Biochemist: The target is CutA1, a divalent ion tolerance protein from Pseudomonadota.

Target sequence: MKIYFIYSTFKNIKSAKLLASKLVKNKLAACANIIPTIYSTYIWKNKTYTDKECSMIIKTTKSRVKKAINFIKANHSYECPAITAFPISDTHKAFQKWVKDQTK

Starting minibinder: NKEEERIKEAAKKEIRKVIKELEKLLKEVEKSGLPKKWVKEKRDELEDVIKFIKKSIKNTKTAKQAVDDLELYQNYLAEFQREVKEAKQ

Every structure and binding outcome here is a computed prediction, not a measurement.

How does the first step fare, with Tyr73Leu and Glu79Asp in the binder's helix 3?

Structural biologist: It ranks lower, so the start remains the parent sequence. Asp79 keeps the salt bridge to target Lys14 but no longer packs against it. Leu73 gives up the ring's contact with target Leu18, as does nearby binder Tyr76. Both smaller side chains may leave the interface looser.

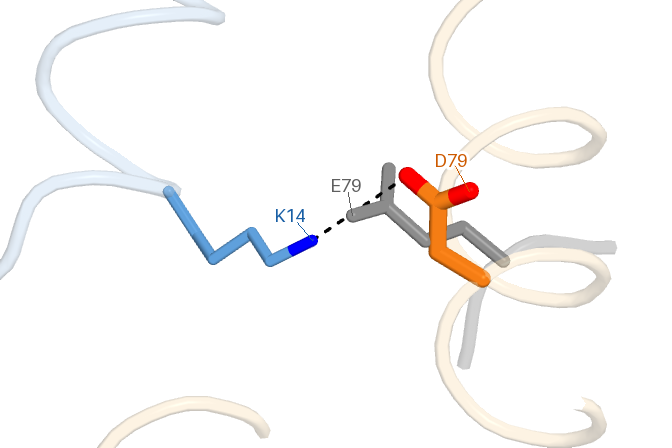
Glu79Asp beside target Lys14, with the old side chain gray, the new one orange and target residues blue. Only one of the repeated predictions is pictured each time, with dashes for its possible hydrogen bonds; the text goes by what most predictions agree on, which may be fewer bonds.

Biochemist: What about Glu45Ile in helix 2 with Gln65Leu in helix 3?

Structural biologist: That pair also ranks lower. Leu65 settles against target Asn26, but Ile45, although still touching target Asn12 and Lys14, cannot form glutamate's salt bridge to the lysine. Losing that charge may outweigh the added packing.

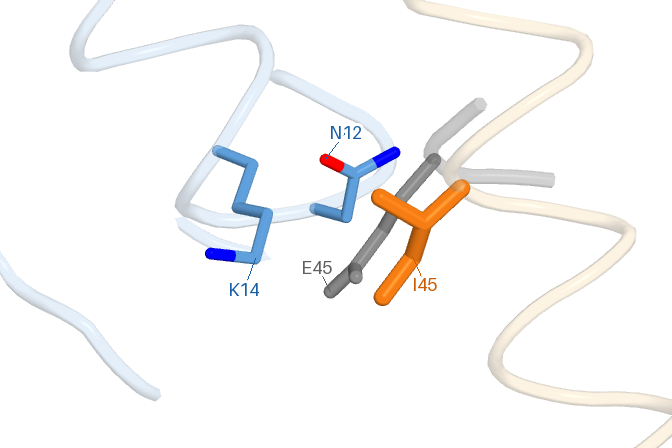
Glu45Ile with target Asn12 and Lys14.

Biochemist: And Asp48Gln with Phe52Trp, both in helix 2?

Structural biologist: The design ranks far lower and has no reliable bound arrangement. Asp48 had a salt bridge to target Lys11 and a hydrogen bond to Asn12, while Phe52 sat among target Leu18, Leu19, Lys22 and Asn75. Tryptophan may be too bulky there, though the two effects cannot be separated.

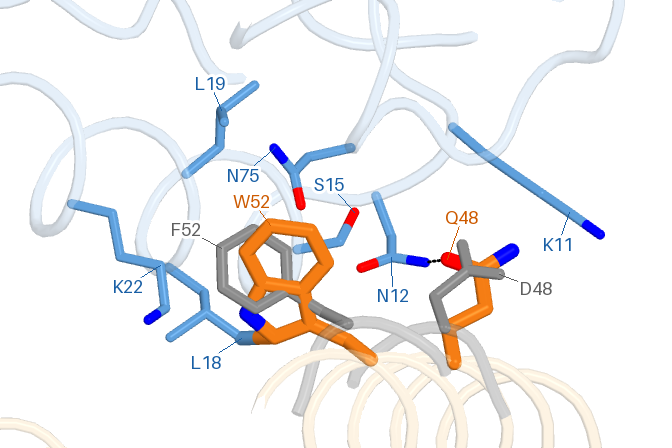
Phe52Trp and Asp48Gln near target Lys11, Asn12, Leu18 and Lys22.

Biochemist: What comes of Asp48Thr with Tyr76Gln in helix 3?

Structural biologist: This ranks higher and becomes the parent sequence. Thr48 loses the salt bridge to target Lys11 but keeps the hydrogen bond to Asn12 and rests against it. Where Tyr76 spanned target Lys14, Lys17 and Leu18, Gln76 touches only Leu18. Binder Gln65 gains a hydrogen bond to target Asn26, so the helices may seat differently, through either substitution.

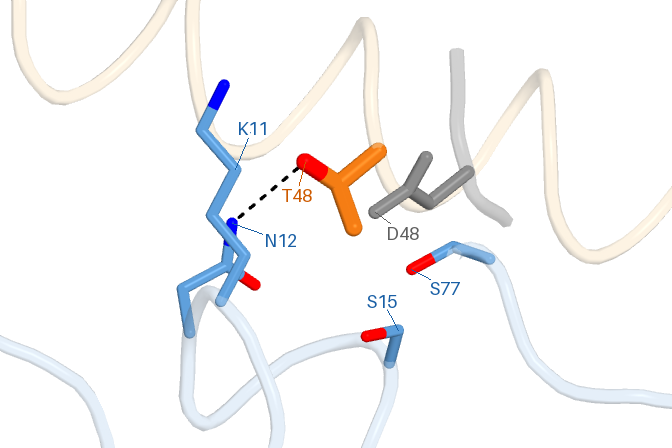
Asp48Thr among target Lys11, Asn12, Ser15 and Ser77.

Biochemist: How do Glu79Lys and Phe80Leu do in helix 3?

Structural biologist: They rank much lower, and the binder cannot be placed with confidence. Glu79 paired with the charge of target Lys14, and Phe80 lay against the same residue. A lysine would probably repel it, while leucine offers less surface than the ring.

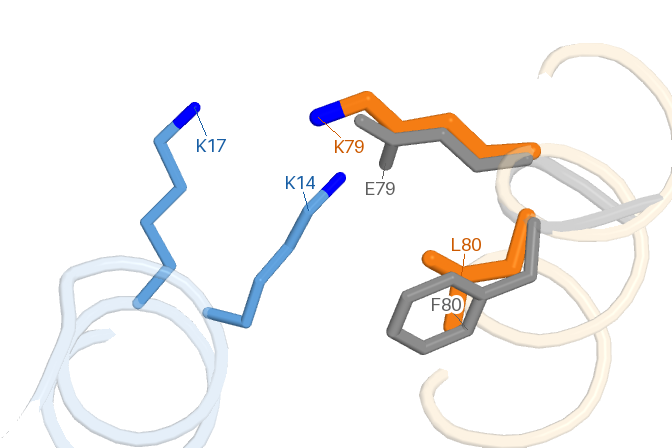
Glu79Lys and Phe80Leu overlaid on the parent's pose, with target Lys14 and Lys17.

Biochemist: What does Lys55Ile do alone, in helix 2?

Structural biologist: The ranking is essentially unchanged, and the parent sequence stays. Lys55 touched target Ala74 and hydrogen-bonded to the backbone of His76, whereas isoleucine only grazes that stretch. Those contacts seem to contribute little.

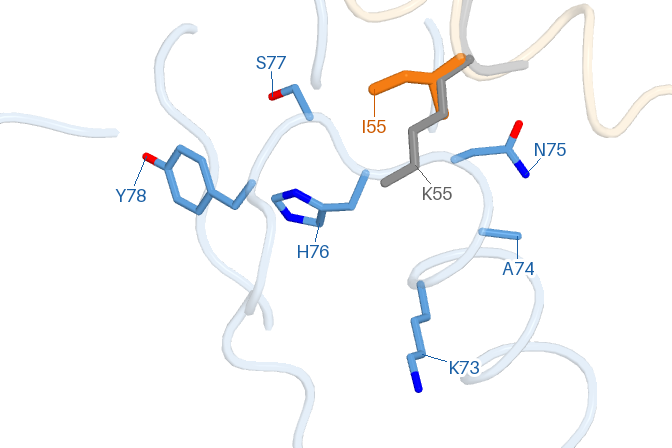
Lys55Ile beside target Ala74, Asn75, His76 and Ser77.

Biochemist: And Glu45Asn?

Structural biologist: It ranks far lower, with no dependable placement on the target. In this parent, Glu45 lies against target Lys14 without a salt bridge. Its negative charge may still matter near the lysine, but that contact hardly explains so large a drop.

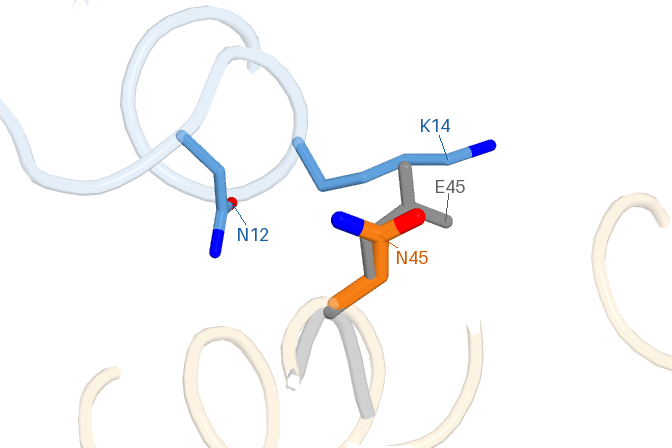
Glu45Asn overlaid on the parent's pose, with target Asn12 and Lys14.

Biochemist: What about Glu45Asp with Lys51Gln, also in helix 2?

Structural biologist: They rank about level with the parent sequence and are not kept. Asp45 stays against target Lys14 and gains a hydrogen bond to Asn12, while binder Thr48 loses its own. Gln51 drops lysine's packing and backbone hydrogen bond with target Ser77. Gains and losses may cancel.

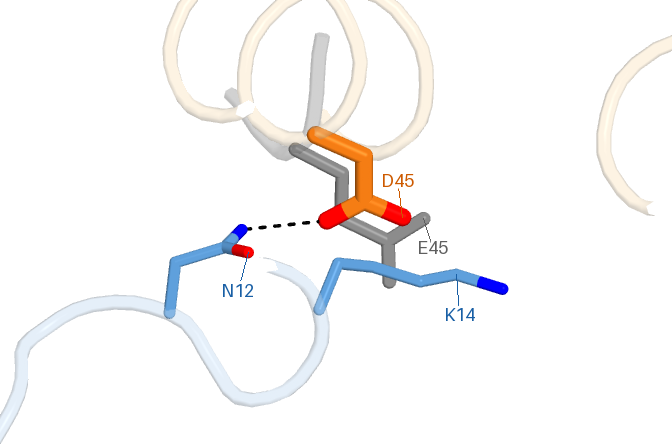
Glu45Asp with target Asn12 and Lys14.

Biochemist: Where does Thr48Asp with Ser56Leu, further along helix 2, land?

Structural biologist: Far lower in the ranking. Asp48 hydrogen-bonds to target Ser15 and Ser77 as well as Asn12. Leu56, however, replaces serine's hydrogen bonds to target Lys22 and Asn75 with packing against them and Phe71. Depriving those polar groups of a partner is a plausible cost.

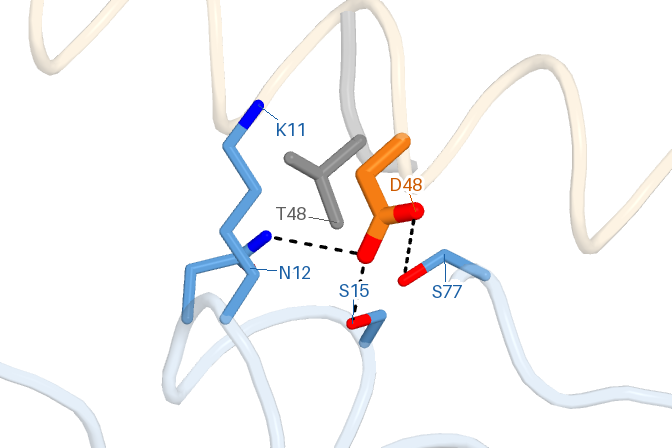
Thr48Asp among target Lys11, Asn12, Ser15 and Ser77.

Biochemist: How about Asp44Ser in helix 2 with Tyr73Asn?

Structural biologist: This step ranks lower. Position 44 only brushes the target either way. Asn73 lacks tyrosine's hydrogen bond to target Lys22, and binder Leu72 trades target Leu18 for Lys25, so position 73 looks the likelier cause.

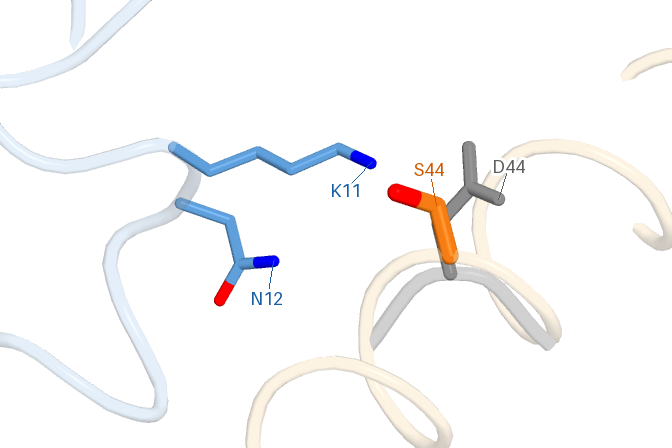
Asp44Ser near target Lys11 and Asn12.

Biochemist: And Tyr73Phe together with Gln76His?

Structural biologist: The result ranks lower. Both new rings touch target Leu18, as Gln76 did, but phenylalanine has no hydroxyl to offer target Lys22. Binder Lys51 also lets go of target Ser77, so the cost may be spread across both helices.

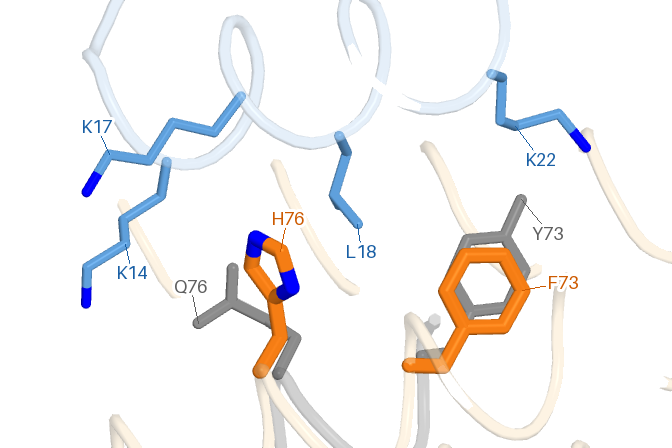
Gln76His and Tyr73Phe with target Lys14, Lys17, Leu18 and Lys22.

Biochemist: What happens when Thr48Asp is paired with Lys51Gln?

Structural biologist: The pair ranks higher, giving a new parent sequence. Asp48 exchanges threonine's hydrogen bond to target Asn12 for bonds to Ser15 and Ser77, while Gln51 leaves Ser77 and makes no lasting contact. A carboxylate accepts hydrogen bonds well, so Asp48 may take over from Lys51 there. This also casts suspicion on Leu56 in the earlier pairing.

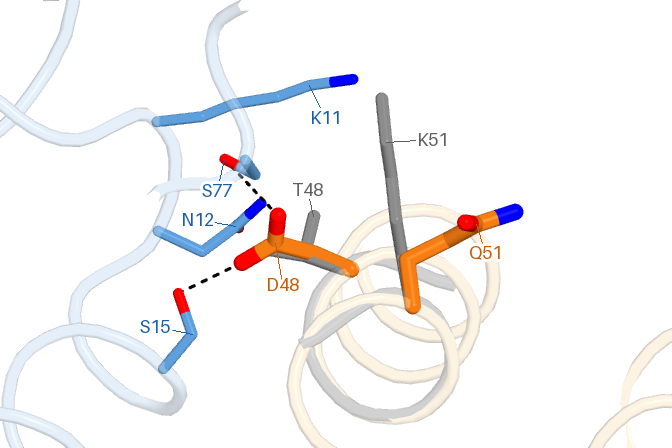
Thr48Asp and Lys51Gln near target Asn12, Ser15 and Ser77.

Biochemist: What of Asp48Leu with Phe52Ala?

Structural biologist: It ranks far lower, and no convincing complex emerges. Leucine's side chain cannot hydrogen-bond to the target's serines, and alanine presumably leaves a gap where the ring met target Ser15, Leu18, Leu19, Lys22 and Asn75.

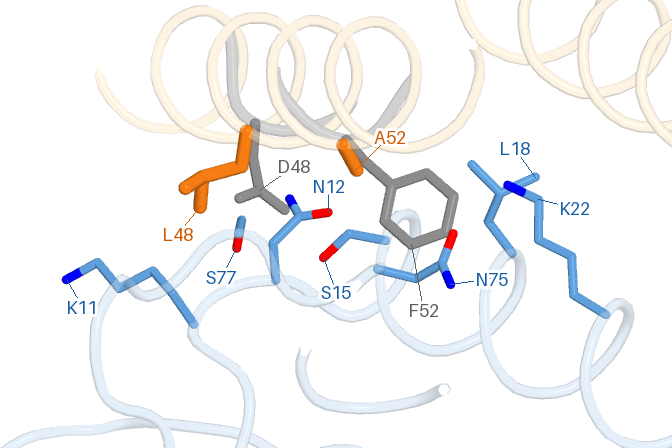
Phe52Ala and Asp48Leu with target Ser15, Leu18, Asn75 and Ser77.

Biochemist: And Phe52Val with Leu72Met in helix 3?

Structural biologist: Again the design ranks much lower. Val52 touches only target Ser77, abandoning the ring's whole patch. Met72 keeps target Ser21 and Lys22 but loses Leu18, and binder Asp69 loses its salt bridge to target Lys22. Valine is probably too small to stand in for the ring.

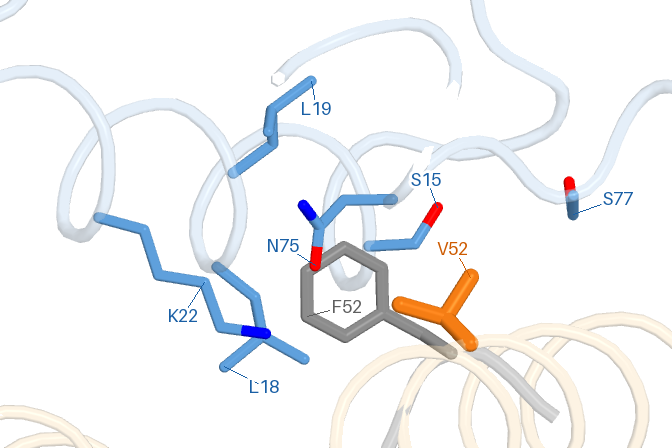
Phe52Val with target Leu18, Leu19, Lys22 and Ser77.

Biochemist: How does Phe52Ile fare alongside Tyr73Phe?

Structural biologist: Together they rank far lower. Ile52 reaches target Ser15 and Leu18 but misses Leu19, Lys22 and Asn75. Phe73 stays on target Leu18 without the hydrogen bond to Lys22. Being hydrophobic is apparently not enough for this pair of positions.

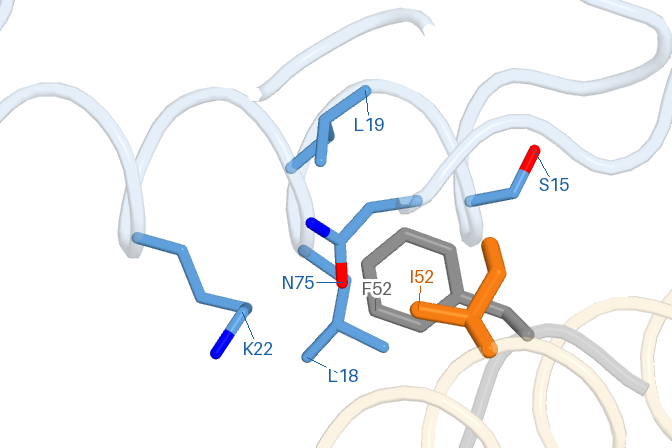
Phe52Ile among target Ser15, Leu18, Leu19, Lys22 and Asn75.

Biochemist: What about Leu72Met with Tyr73Val?

Structural biologist: That ranks far lower too. Met72 holds target Leu18 and Lys22 but not Ser21, and Val73 loses tyrosine's contacts with both Leu18 and Lys22. The hydrogen bond from binder Ser56 to target Asn75 also disappears, suggesting a disturbance beyond helix 3.

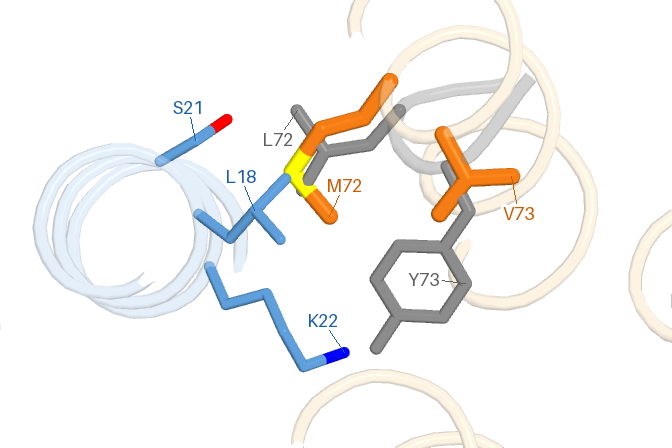
Leu72Met and Tyr73Val with target Leu18, Ser21 and Lys22.

Biochemist: And Phe52Tyr with Leu72Glu?

Structural biologist: This combination ranks much lower. Tyr52 retains all of phenylalanine's partners. Glu72 hydrogen-bonds to target Ser21 and forms a salt bridge with Lys25, but leucine's packing is gone, and binder Gln76 also leaves target Leu18. Uncovering that leucine may be the cost, though burying tyrosine's hydroxyl could contribute.

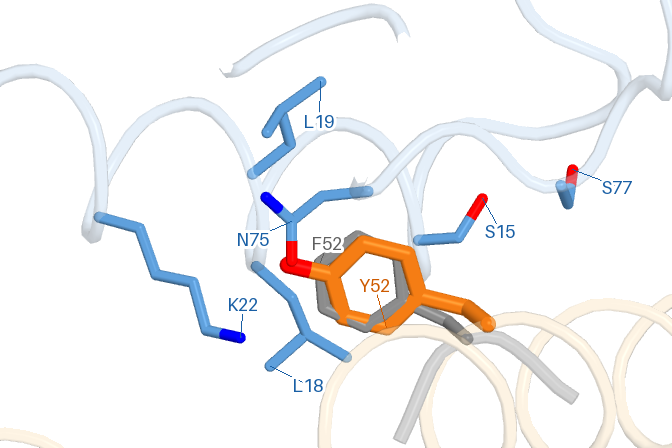
Phe52Tyr among target Ser15, Leu18, Leu19, Lys22 and Asn75.

Biochemist: What does Glu45Asp do by itself in this parent sequence?

Structural biologist: It ranks higher and is kept. Asp45 still lies against target Lys14 and adds a hydrogen bond to Asn12. Binder Asp48 swaps its bond to target Ser77 for one to the Ser15 backbone, and binder Tyr73 slips off target Leu18. The shorter acid seems to fit beside Asn12 while preserving the charge.

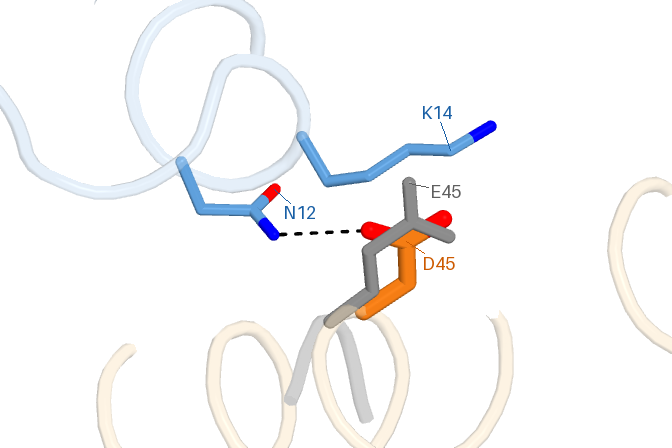
Glu45Asp beside target Asn12 and Lys14.

Biochemist: Which design is best overall?

Structural biologist: That one, which ranks far higher than the start and has a confidently predicted interface. It carries Glu45Asp, Lys51Gln and Tyr76Gln, with position 48 back at aspartate.

Final sequence: NKEEERIKEAAKKEIRKVIKELEKLLKEVEKSGLPKKWVKEKRDDLEDVIQFIKKSIKNTKTAKQAVDDLELYQNQLAEFQREVKEAKQ

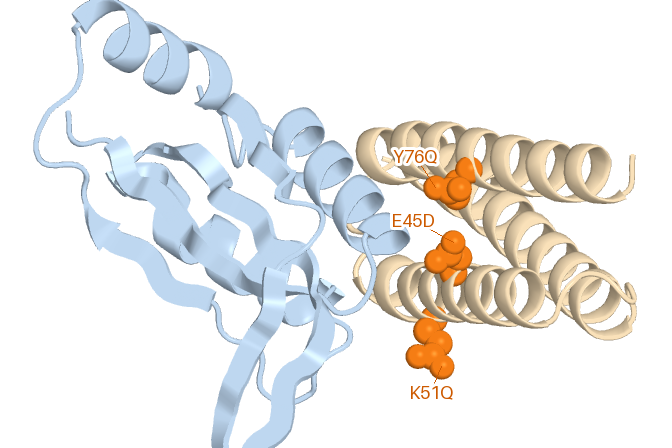
The final complex, with the target pale blue, the binder pale orange and side chains that differ from the start as orange spheres.

Biochemist: So what does this target want from a binder?

Structural biologist: The predictions favor a hydrophobic center, with binder Phe52 and Leu72 covering target Leu18 and the stalk of Lys22. Around it they favor polar partners: binder Ser56, Asp69 and Tyr73 for target Lys22, and binder Glu79 and Glu83, backed by Phe80, for target Lys14. Short acids at binder positions 45 and 48 suit target Asn12 and Ser15. Glutamine serves at 51 and 76, and 55 tolerates isoleucine.

They disfavor resizing the ring at 52, replacing Leu72 or Tyr73, neutralizing 45, putting leucine at 48 or 56, and facing target Lys14 with a positive charge. Most of those warnings come from paired substitutions, so each position's share remains an inference.